Mutating a Minibinder Against a Bacterial Oxidase Family Protein

The target is a bacterial pyridoxamine 5'-phosphate oxidase family protein.

Target sequence: MMNLENYFTETKGTGIIASANREGEVNTAIFSRPHIAADGTMVFIMGDNRTHANLQANPHASFLFMEAAPGYRGSRFYLTKIAEEENDELVRELCRRCKEVNNPDSMRKRYVVYFYINKQLPLIGTEE

Starting binder sequence: NEEEERERRALERIKRLLARFIVKEVEKGLNGGPDPEVLEGLRERFLRRIANSESAEEAVEVYLEFQRELRAIAEASQ

The predicted pose of the binder on its target:
């Protein structure tokens, strides 16, 4: 069994979250590598963006992570949003490691969003 | 066997996680407008339902139902 906390700490790549509004209109957006909390949740920092808005009405998401290496290595994750909070201290702690992709406007609202991982699949070759 | 025990541990981990969030969300509501007795009843009922869940999928569905009921209570108290 892979330790996801170490994996995302040590492995560079591109992460994309797919979300949908209540009507099922799909959005995709790039996110920095998530953090894996001790309780096993996958944690992302989000601003006031379409992904966050979609998740207010529809808690289901998919996270695709493609490693920065040849061969299309990586994983797909089925996610369910279960909680969020506004916590500036935690945002600063977590953003220290993903500053490259974050919006430089530090005065905008930021949410710490917690996801249950329903399922993990390889990036290539596995359906469902 | 090891696989069954691993699945049982994973289920218990998710139950503990969801229970923690139920407590946290009710605590936030207690500082708002809804009747504390209603919120405490909701917490007690859903903590019990989480504990009785037999799979991670069931537990998450119960939790989503909790969130819907909590939202309805908050909206009714405006």
């Amino acid at each position: 069994m892979m330790n996801l906390e170490n994996y995302f700490t040590e492995t560079k790549g591109t992460g994309i979250i797919a979300s949908a509004n209540r009507e099922g209109e799909v959005n995709t957006a790039i996110f920095s590598r998530p953090h894996i909390a001790a309780d096993g949740t996958m944690v992302f920092i989000m601003g006031d963006n379409r992904t966050h808005a979609n998740l207010q009405a529809n808690p289901h998401a998919s996270f695709l992570f493609m490693e920065a290496a040849p061969g299309y290595r990586g994983s797909r994750f089925y996610l369910t949003k279960i909680a969020e909070e506004e916590n500036d201290e935690l945002v600063r702690e977590l953003c220290r490691r993903c500053k490259e992709v974050n919006n430089p406007d530090s005065m905008r609202k930021r949410y710490v969003v917690y996801f249950y991982i329903n399922k993990q699949l390889p990036l290539i070759g596995t359906e469902e | 066997n090891e696989e069954e025990e691993r699945e049982r541990r994973a289920l218990e981990r998710i139950k503990r996680l969801l229970a923690r969030f139920i407590v946290k969300e009710v605590e936030k509501g207690l500082n708002g407008g809804p009747d504390p007795e209603v919120l405490e009843g909701l917490r007690e009922r859903f903590l019990r339902r989480i504990a009785n869940s037999e799979s991670a999928e069931e537990a998450v569905e119960v939790y989503l139902e909790f969130q819907r009921e909590l939202r309805a209570i908050a909206e009714a108290s405006q």

All structures and binding outcomes here are computed predictions, with no measurements behind them.

The first mutant is Ile14→Tyr + Arg20→Phe + Glu25→Asp, all in the binder's first helix. Ile14 rests against target Tyr116, while Arg20 and Glu25 only graze target Asp39 and Ile82, respectively. The mutant's affinity probably sinks below that of the starting design, which remains the current lead. No reliable bound arrangement emerges, so the contacts cannot say which mutation is responsible.

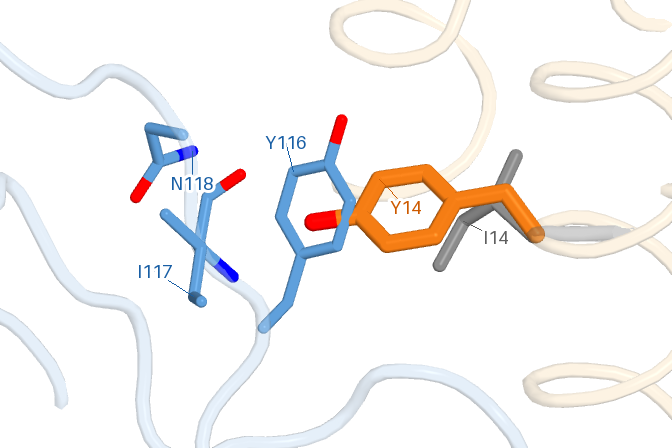
Ile14→Tyr, overlaid on the earlier pose near target Tyr116, Ile117 and Asn118, with the old side chain gray, the new one orange and target residues blue. Each close-up shows one of several predicted models, with close polar atoms joined by dashes; the description keeps to bonds found in a majority of the models.

Next comes Arg20→Asn + Phe21→Ile + Val60→Pro. Arg20 brushes target Asp39, Phe21 lies against target Ile82, Ala83 and Tyr114, and Val60, in the third helix, meets target Thr80 and Tyr116. This mutant is expected to fall short of the current lead. Its placement is uncertain. Proline may disrupt the helix, and isoleucine offers less surface than phenylalanine, but neither effect is isolated.

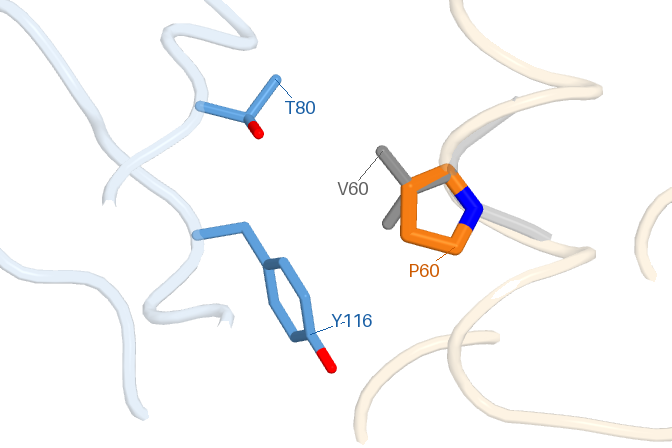
Val60→Pro, overlaid on the earlier pose beside target Thr80 and Tyr116.

In Glu25→Ile + Leu64→Glu, the original Glu25 skims target Ile82, and Leu64 sits on target Pro59 and Thr80. The predicted verdict is an impaired binder, again without a dependable pose. One plausible cost is placing a carboxylate, which prefers water, where leucine made a nonpolar contact.

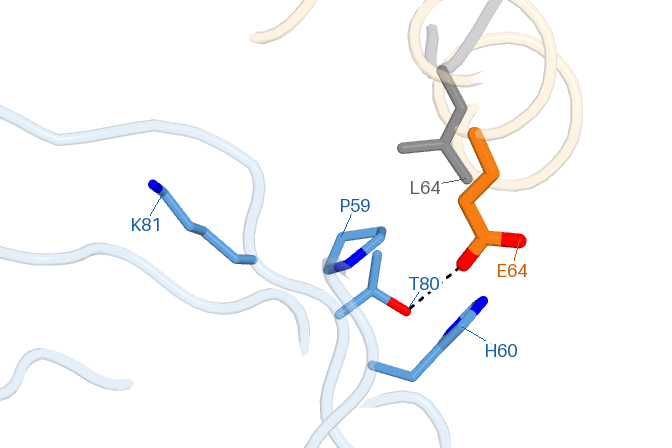
Leu64→Glu with target Pro59, His60, Thr80 and Lys81.

Ile14→Leu alone changes the residue resting on target Tyr116. The computed effect on target engagement is a large improvement, and this mutant becomes the current lead. Leu14 only lightly touches target Asp39, Thr41 and Ile82, but the whole binder shifts. Its Ala10, Arg13 and Leu17 gain contacts with target Asp39, Ala38 and Tyr114, respectively, while Val60 leaves target Thr80 and Leu64 leaves target Pro59. Moving the side-chain branch one carbon outward seems to let the first helix seat better, and leucine also favors helices more than isoleucine does.

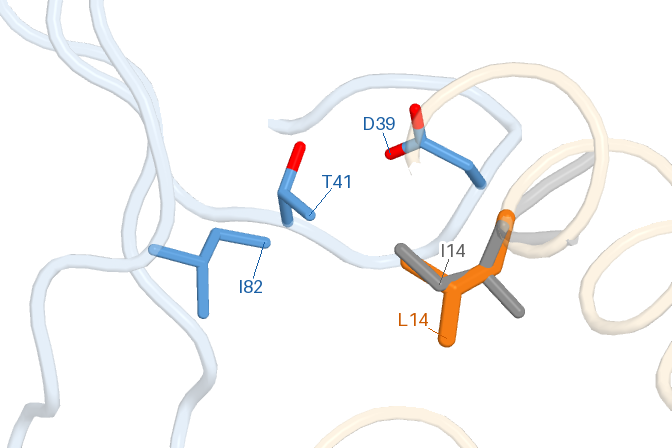
Ile14→Leu near target Asp39, Thr41 and Ile82, with the old binder overlaid on the new pose.

Ala10→Gln + Gln67→Thr alters both contacting helices. Ala10 lies against target Asp39, and Gln67 now just reaches target Ile82. With these mutations, binding is likely to be better, and both are carried forward. Gln10 covers target Gly40 as well as Asp39, while Thr67 makes no lasting contact. A longer, polar side chain plausibly suits this acidic target loop, although the credit belongs to the pair.

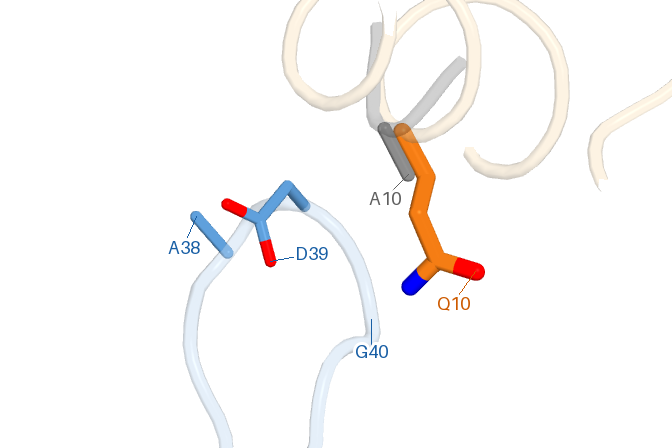
Ala10→Gln with target Ala38, Asp39 and Gly40.

Leu14→Phe enlarges a residue in slight contact with target Asp39 and Thr41. Affinity probably stays level with the current lead, which is kept. Phe14 presses against both residues and also target Tyr116. The site apparently has room for a ring, but the added contact brings no predicted advantage.

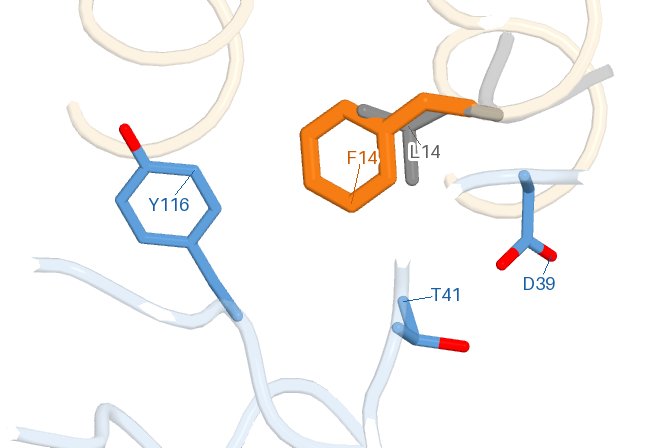
Leu14→Phe with target Asp39, Thr41 and Tyr116.

Glu57→Asp + Leu64→Phe changes two third-helix residues. Glu57 grazes target Tyr116, and Leu64 grazes target Thr80 and Lys81. The mutant is expected to equal the current lead and is not adopted. Asp57 hydrogen bonds to target Tyr116, and Phe64 settles on target Thr80 and Ile82. Both look tolerated, though a gain from one could mask a loss from the other.

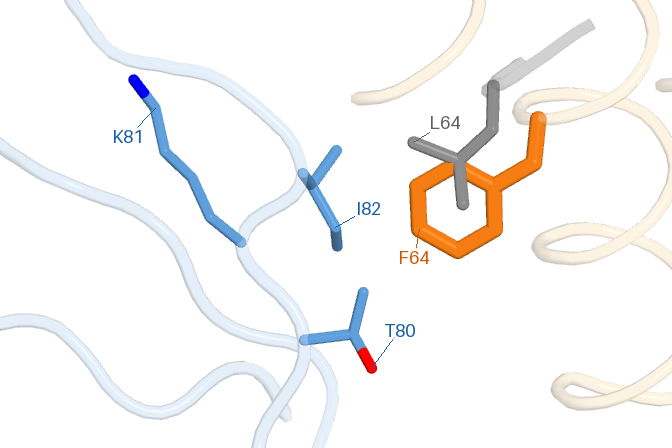
Leu64→Phe with target Thr80, Lys81 and Ile82.

Leu17→Ala + Tyr63→Leu shrinks two side chains, Leu17 against target Tyr114 and Tyr63 against target Ile82. The prediction is a severely impaired binder, and no trustworthy pose is found. Removing hydrophobic surface from both helices at once probably undermines the center of the interface, but the share of each mutation is unknown.

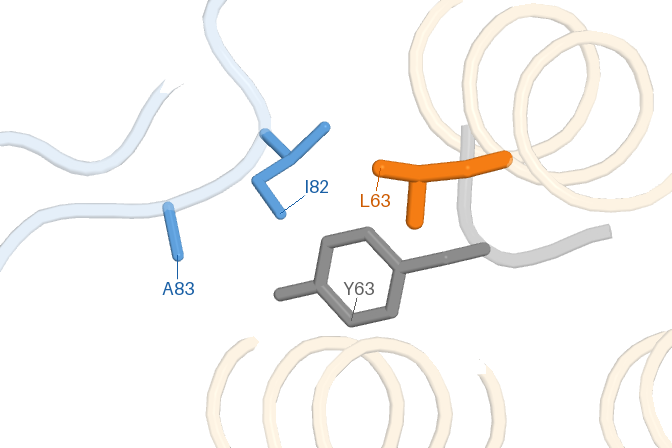
Tyr63→Leu with target Ile82 and Ala83.

Leu14→Arg puts a charge at the position that skims target Asp39 and Thr41. Modelled engagement is reduced relative to the current lead. Arg14 lies along target Tyr116 and hydrogen bonds to it and to the backbone of target Ile117. The binder shifts, bringing Leu17 and Phe21 onto target Thr41 and Leu18 onto target Tyr116, but Gln10 and Arg13 lose contacts with the target's Ala38–Gly40 loop. The new hydrogen bonds apparently do not repay that displacement.

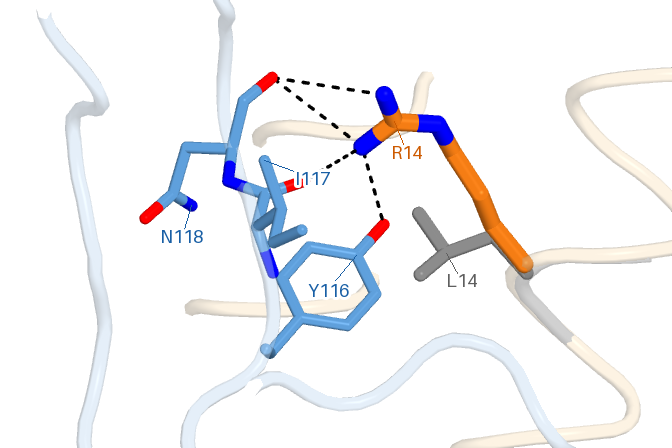
Leu14→Arg near target Tyr116, Ile117 and Asn118, with the old binder overlaid on the new pose.

In Gln10→Lys + Arg13→Gly + Phe21→Asp, the first two original residues cover the target's Ala38–Gly40 loop, and Phe21 spans target Ala83, Glu84, Glu85 and Tyr114. If all three mutations are made, binding is likely to be comparable, so the current lead stands. Lys10 keeps target Asp39, Gly13 hardly reaches it, and Asp21 keeps only target Ala83. Compensation may come from elsewhere in the binder: Leu17 gains target Ala83, Leu18 gains target Ile82, and Lys24 hydrogen bonds to the backbone of target Glu84.

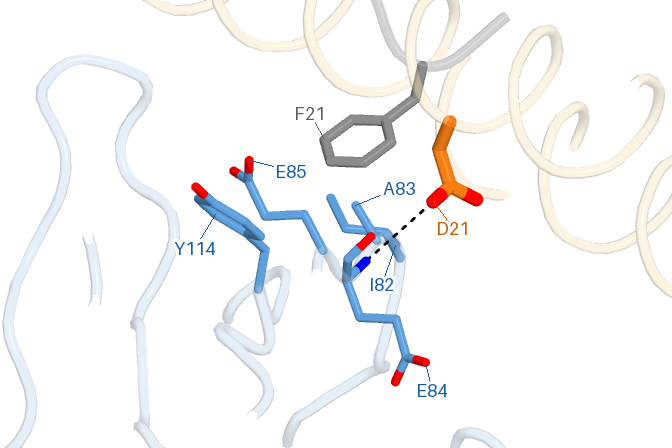
Phe21→Asp with target Ile82, Ala83, Glu84, Glu85 and Tyr114.

Arg13→Tyr + Glu27→Gln + Ser77→Ala involves a single contacting residue, Arg13, which lies on target Ala38 and Asp39. Affinity probably matches that of the current lead, which is retained. Tyr13 covers the same two residues, and positions 27 and 77 still make no steady contact. Position 13 thus seems not to need a positive charge, despite the nearby aspartate.

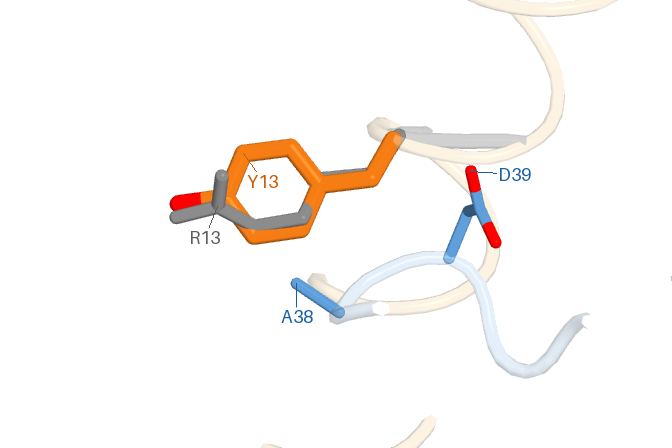
Arg13→Tyr with target Ala38 and Asp39.

Gln10→Lys is now tested alone, replacing the glutamine on target Asp39 and Gly40. The mutant is expected to bind about as well as the current lead, so Gln10 stays. Lys10 touches the same pair without forming a salt bridge, suggesting that reach matters more here than charge.

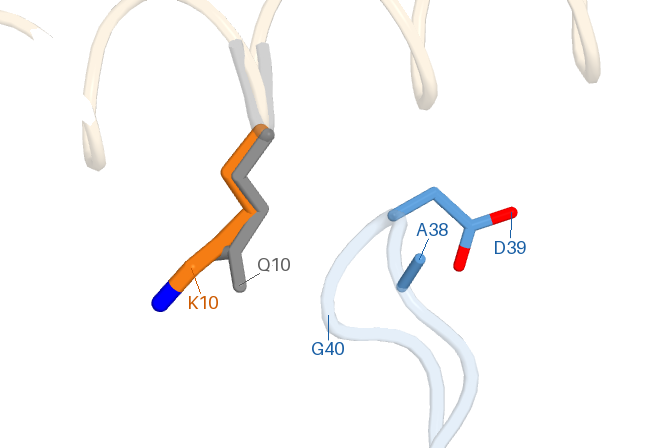
Gln10→Lys with target Ala38, Asp39 and Gly40.

Pro34→Ala + Glu57→Leu pairs a binder loop residue that has no steady target contact with one that brushes target Tyr116. The predicted verdict is an improved binder, and it becomes the current lead. Leu57 lies against the Tyr116 ring, a natural partner for a nonpolar side chain. Ala34 makes no lasting contact but could act through the binder's fold, so the gain cannot be assigned to leucine alone.

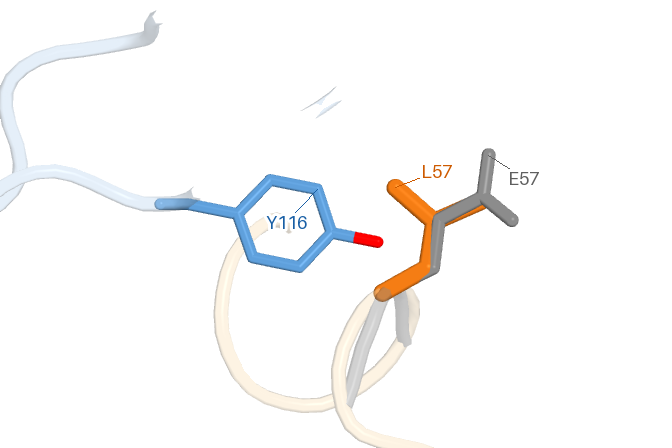
Glu57→Leu with target Tyr116.

Leu64→Val shortens a side chain that lightly touches target Thr80, Lys81 and Ile82. Computed engagement falls below that of the current lead. Val64 has no steady contact with the target. Valine is probably too short to reach this strand, and it is also less comfortable in a helix.

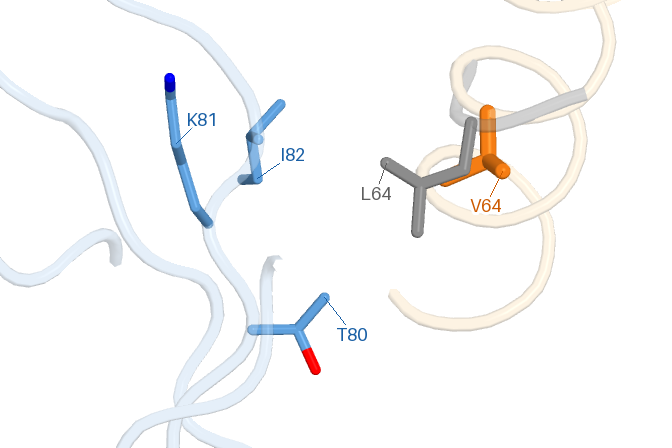
Leu64→Val with target Thr80, Lys81 and Ile82.

Phe21→Tyr + Leu57→Glu adds a hydroxyl to the ring lying on target Ala83, Glu84, Glu85 and Tyr114, and replaces the leucine on target Tyr116. Binding is likely to be comparable, and the current lead is unchanged. Tyr21 hydrogen bonds to target Asp39 and rests on target Ile82 and Ala83, while Glu57 makes no steady contact. The pose shifts: Leu14 gains target Tyr116 and Leu17 gains target Asp39 and Thr41, as Gln10 and Arg13 give up loop contacts. Gains and losses appear to cancel.

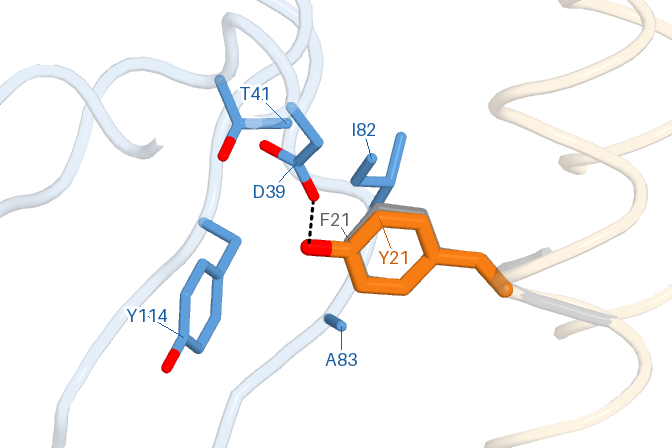
Phe21→Tyr near target Asp39, Ile82, Ala83 and Tyr114, with the old binder overlaid on the new pose.

Tyr63→Trp enlarges the ring that sits on target Ile82. Affinity probably drops below that of the current lead. Trp63 keeps the contact and adds a hydrogen bond to that residue's backbone, but binder Val60 loses its own hold on target Ile82. The bulkier ring may crowd out its neighbor.

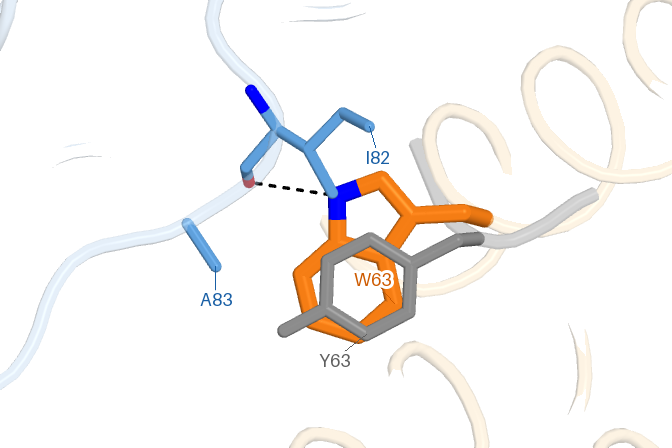
Tyr63→Trp with target Ile82 and Ala83.

Arg13→Gly + Phe21→Tyr changes the residue on target Ala38 and Asp39 together with the ring over target Ala83–Glu85 and Tyr114. The mutant is expected to fall far short of the current lead. Gly13 has no steady contact. Tyr21 lies on target Asp39, Ile82 and Ala83, hydrogen bonding to the aspartate, and Tyr63 bonds to the backbone of target Ile82. However, Gln10 loses target Gly40, Leu57 loses target Tyr116, and Lys24 loses its salt bridge to target Glu85. Each mutation has appeared in a mutant predicted to hold level, so the damage probably depends on context.

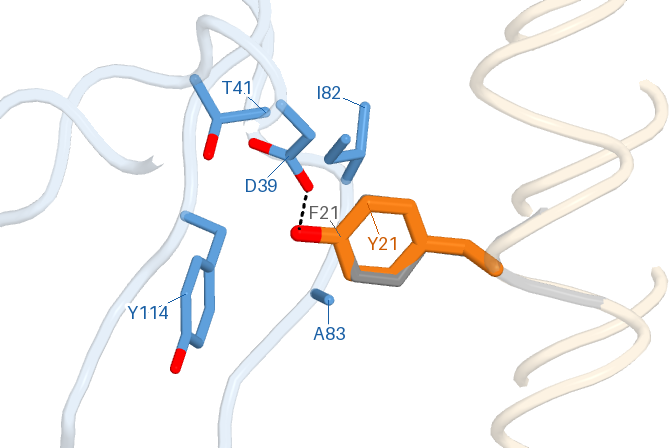
Phe21→Tyr near target Asp39, Thr41, Ile82 and Ala83, with the old binder overlaid on the new pose.

Leu14→Ile + Phe21→Trp restores the starting residue beside target Asp39 and Thr41 and enlarges the ring over target Ala83–Glu85 and Tyr114. The prediction is a much weaker binder. Ile14 returns to target Tyr116, and Trp21 covers target Ile82, Ala83 and Tyr114. Leu17 gains target Asp39 and Thr41 and Val60 regains target Thr80, while Gln10 and Arg13 lose loop contacts. This resembles the starting pose, suggesting that isoleucine undoes the earlier gain, though tryptophan may contribute.

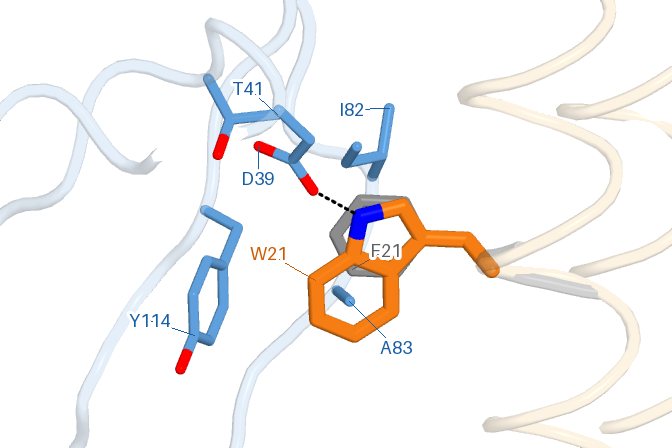
Phe21→Trp near target Ile82, Ala83 and Tyr114, with the old binder overlaid on the new pose.

In Leu18→Met + Phe21→Tyr + Leu57→Glu, the original Leu18 just touches target Ile82, Phe21 spans target Ala83–Glu85 and Tyr114, and Leu57 rests on target Tyr116. Modelled engagement improves, making this the current lead. Met18 settles against target Ile82, Tyr21 covers target Ile82, Ala83 and Glu84, and Glu57 hydrogen bonds to target Tyr116. Binder Leu14, Leu17 and Ala56 gain target Ile82, Ala83 and Tyr116, respectively, although Lys24 loses its salt bridge. The same mutant without Met18 was predicted only to hold level, so methionine makes the difference in this background. Its flexible chain probably fits against Ile82 while letting the helix keep its hold on the target loop.

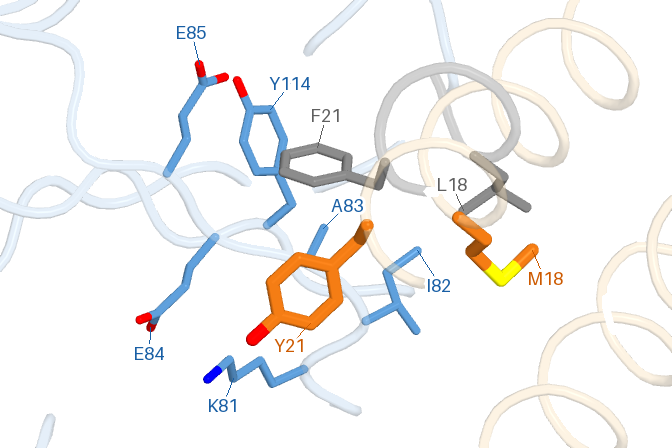
Phe21→Tyr and Leu18→Met with target Lys81, Ile82, Ala83, Glu84, Glu85 and Tyr114.

This mutant is the best design overall, with a confidently modelled interface and far better predicted binding than the start. It carries Ala10→Gln + Ile14→Leu + Leu18→Met + Phe21→Tyr + Pro34→Ala + Gln67→Thr, with position 57 back at glutamate.

Final binder sequence: NEEEERERRQLERLKRLMARYIVKEVEKGLNGGADPEVLEGLRERFLRRIANSESAEEAVEVYLEFTRELRAIAEASQ

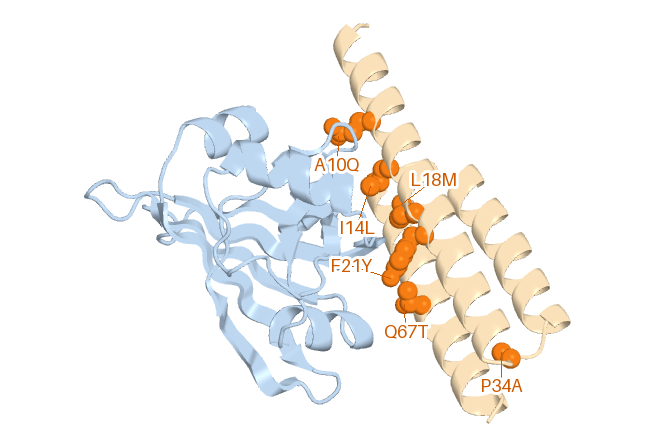
The final complex, with the target pale blue, the binder pale orange and side chains that differ from the start as orange spheres.

The predictions favor a binder that surrounds target Ile82 with nonpolar surface from two helices, using Leu14, Met18, Tyr21, Val60 and Tyr63, while Leu17 covers target Ala83 and Tyr114. Position 14 suits leucine or phenylalanine. Position 21 does best as tyrosine accompanied by Met18, although a ring is not required in every background. Position 64 wants a hydrophobic side chain long enough to reach target Thr80.

The edges accept more variety. Glutamine or lysine at binder position 10 and arginine or tyrosine at 13 cover the target's Ala38–Gly40 loop, and position 57 can meet target Tyr116 through either nonpolar contact or a hydrogen bond. Binder Glu75 forms a salt bridge with target Arg22, while binder Arg71 lies near that like charge and bonds to the backbone of target Ala57, but neither position was varied.

The predictions argue against isoleucine or arginine at 14, tryptophan at 63, valine at 64, and shrinking 17 and 63 together. Proline at 60 and glutamate at 64 are suspect, though tested only alongside other mutations. Above all, they give little reward for a new hydrogen bond that comes at the expense of existing packing.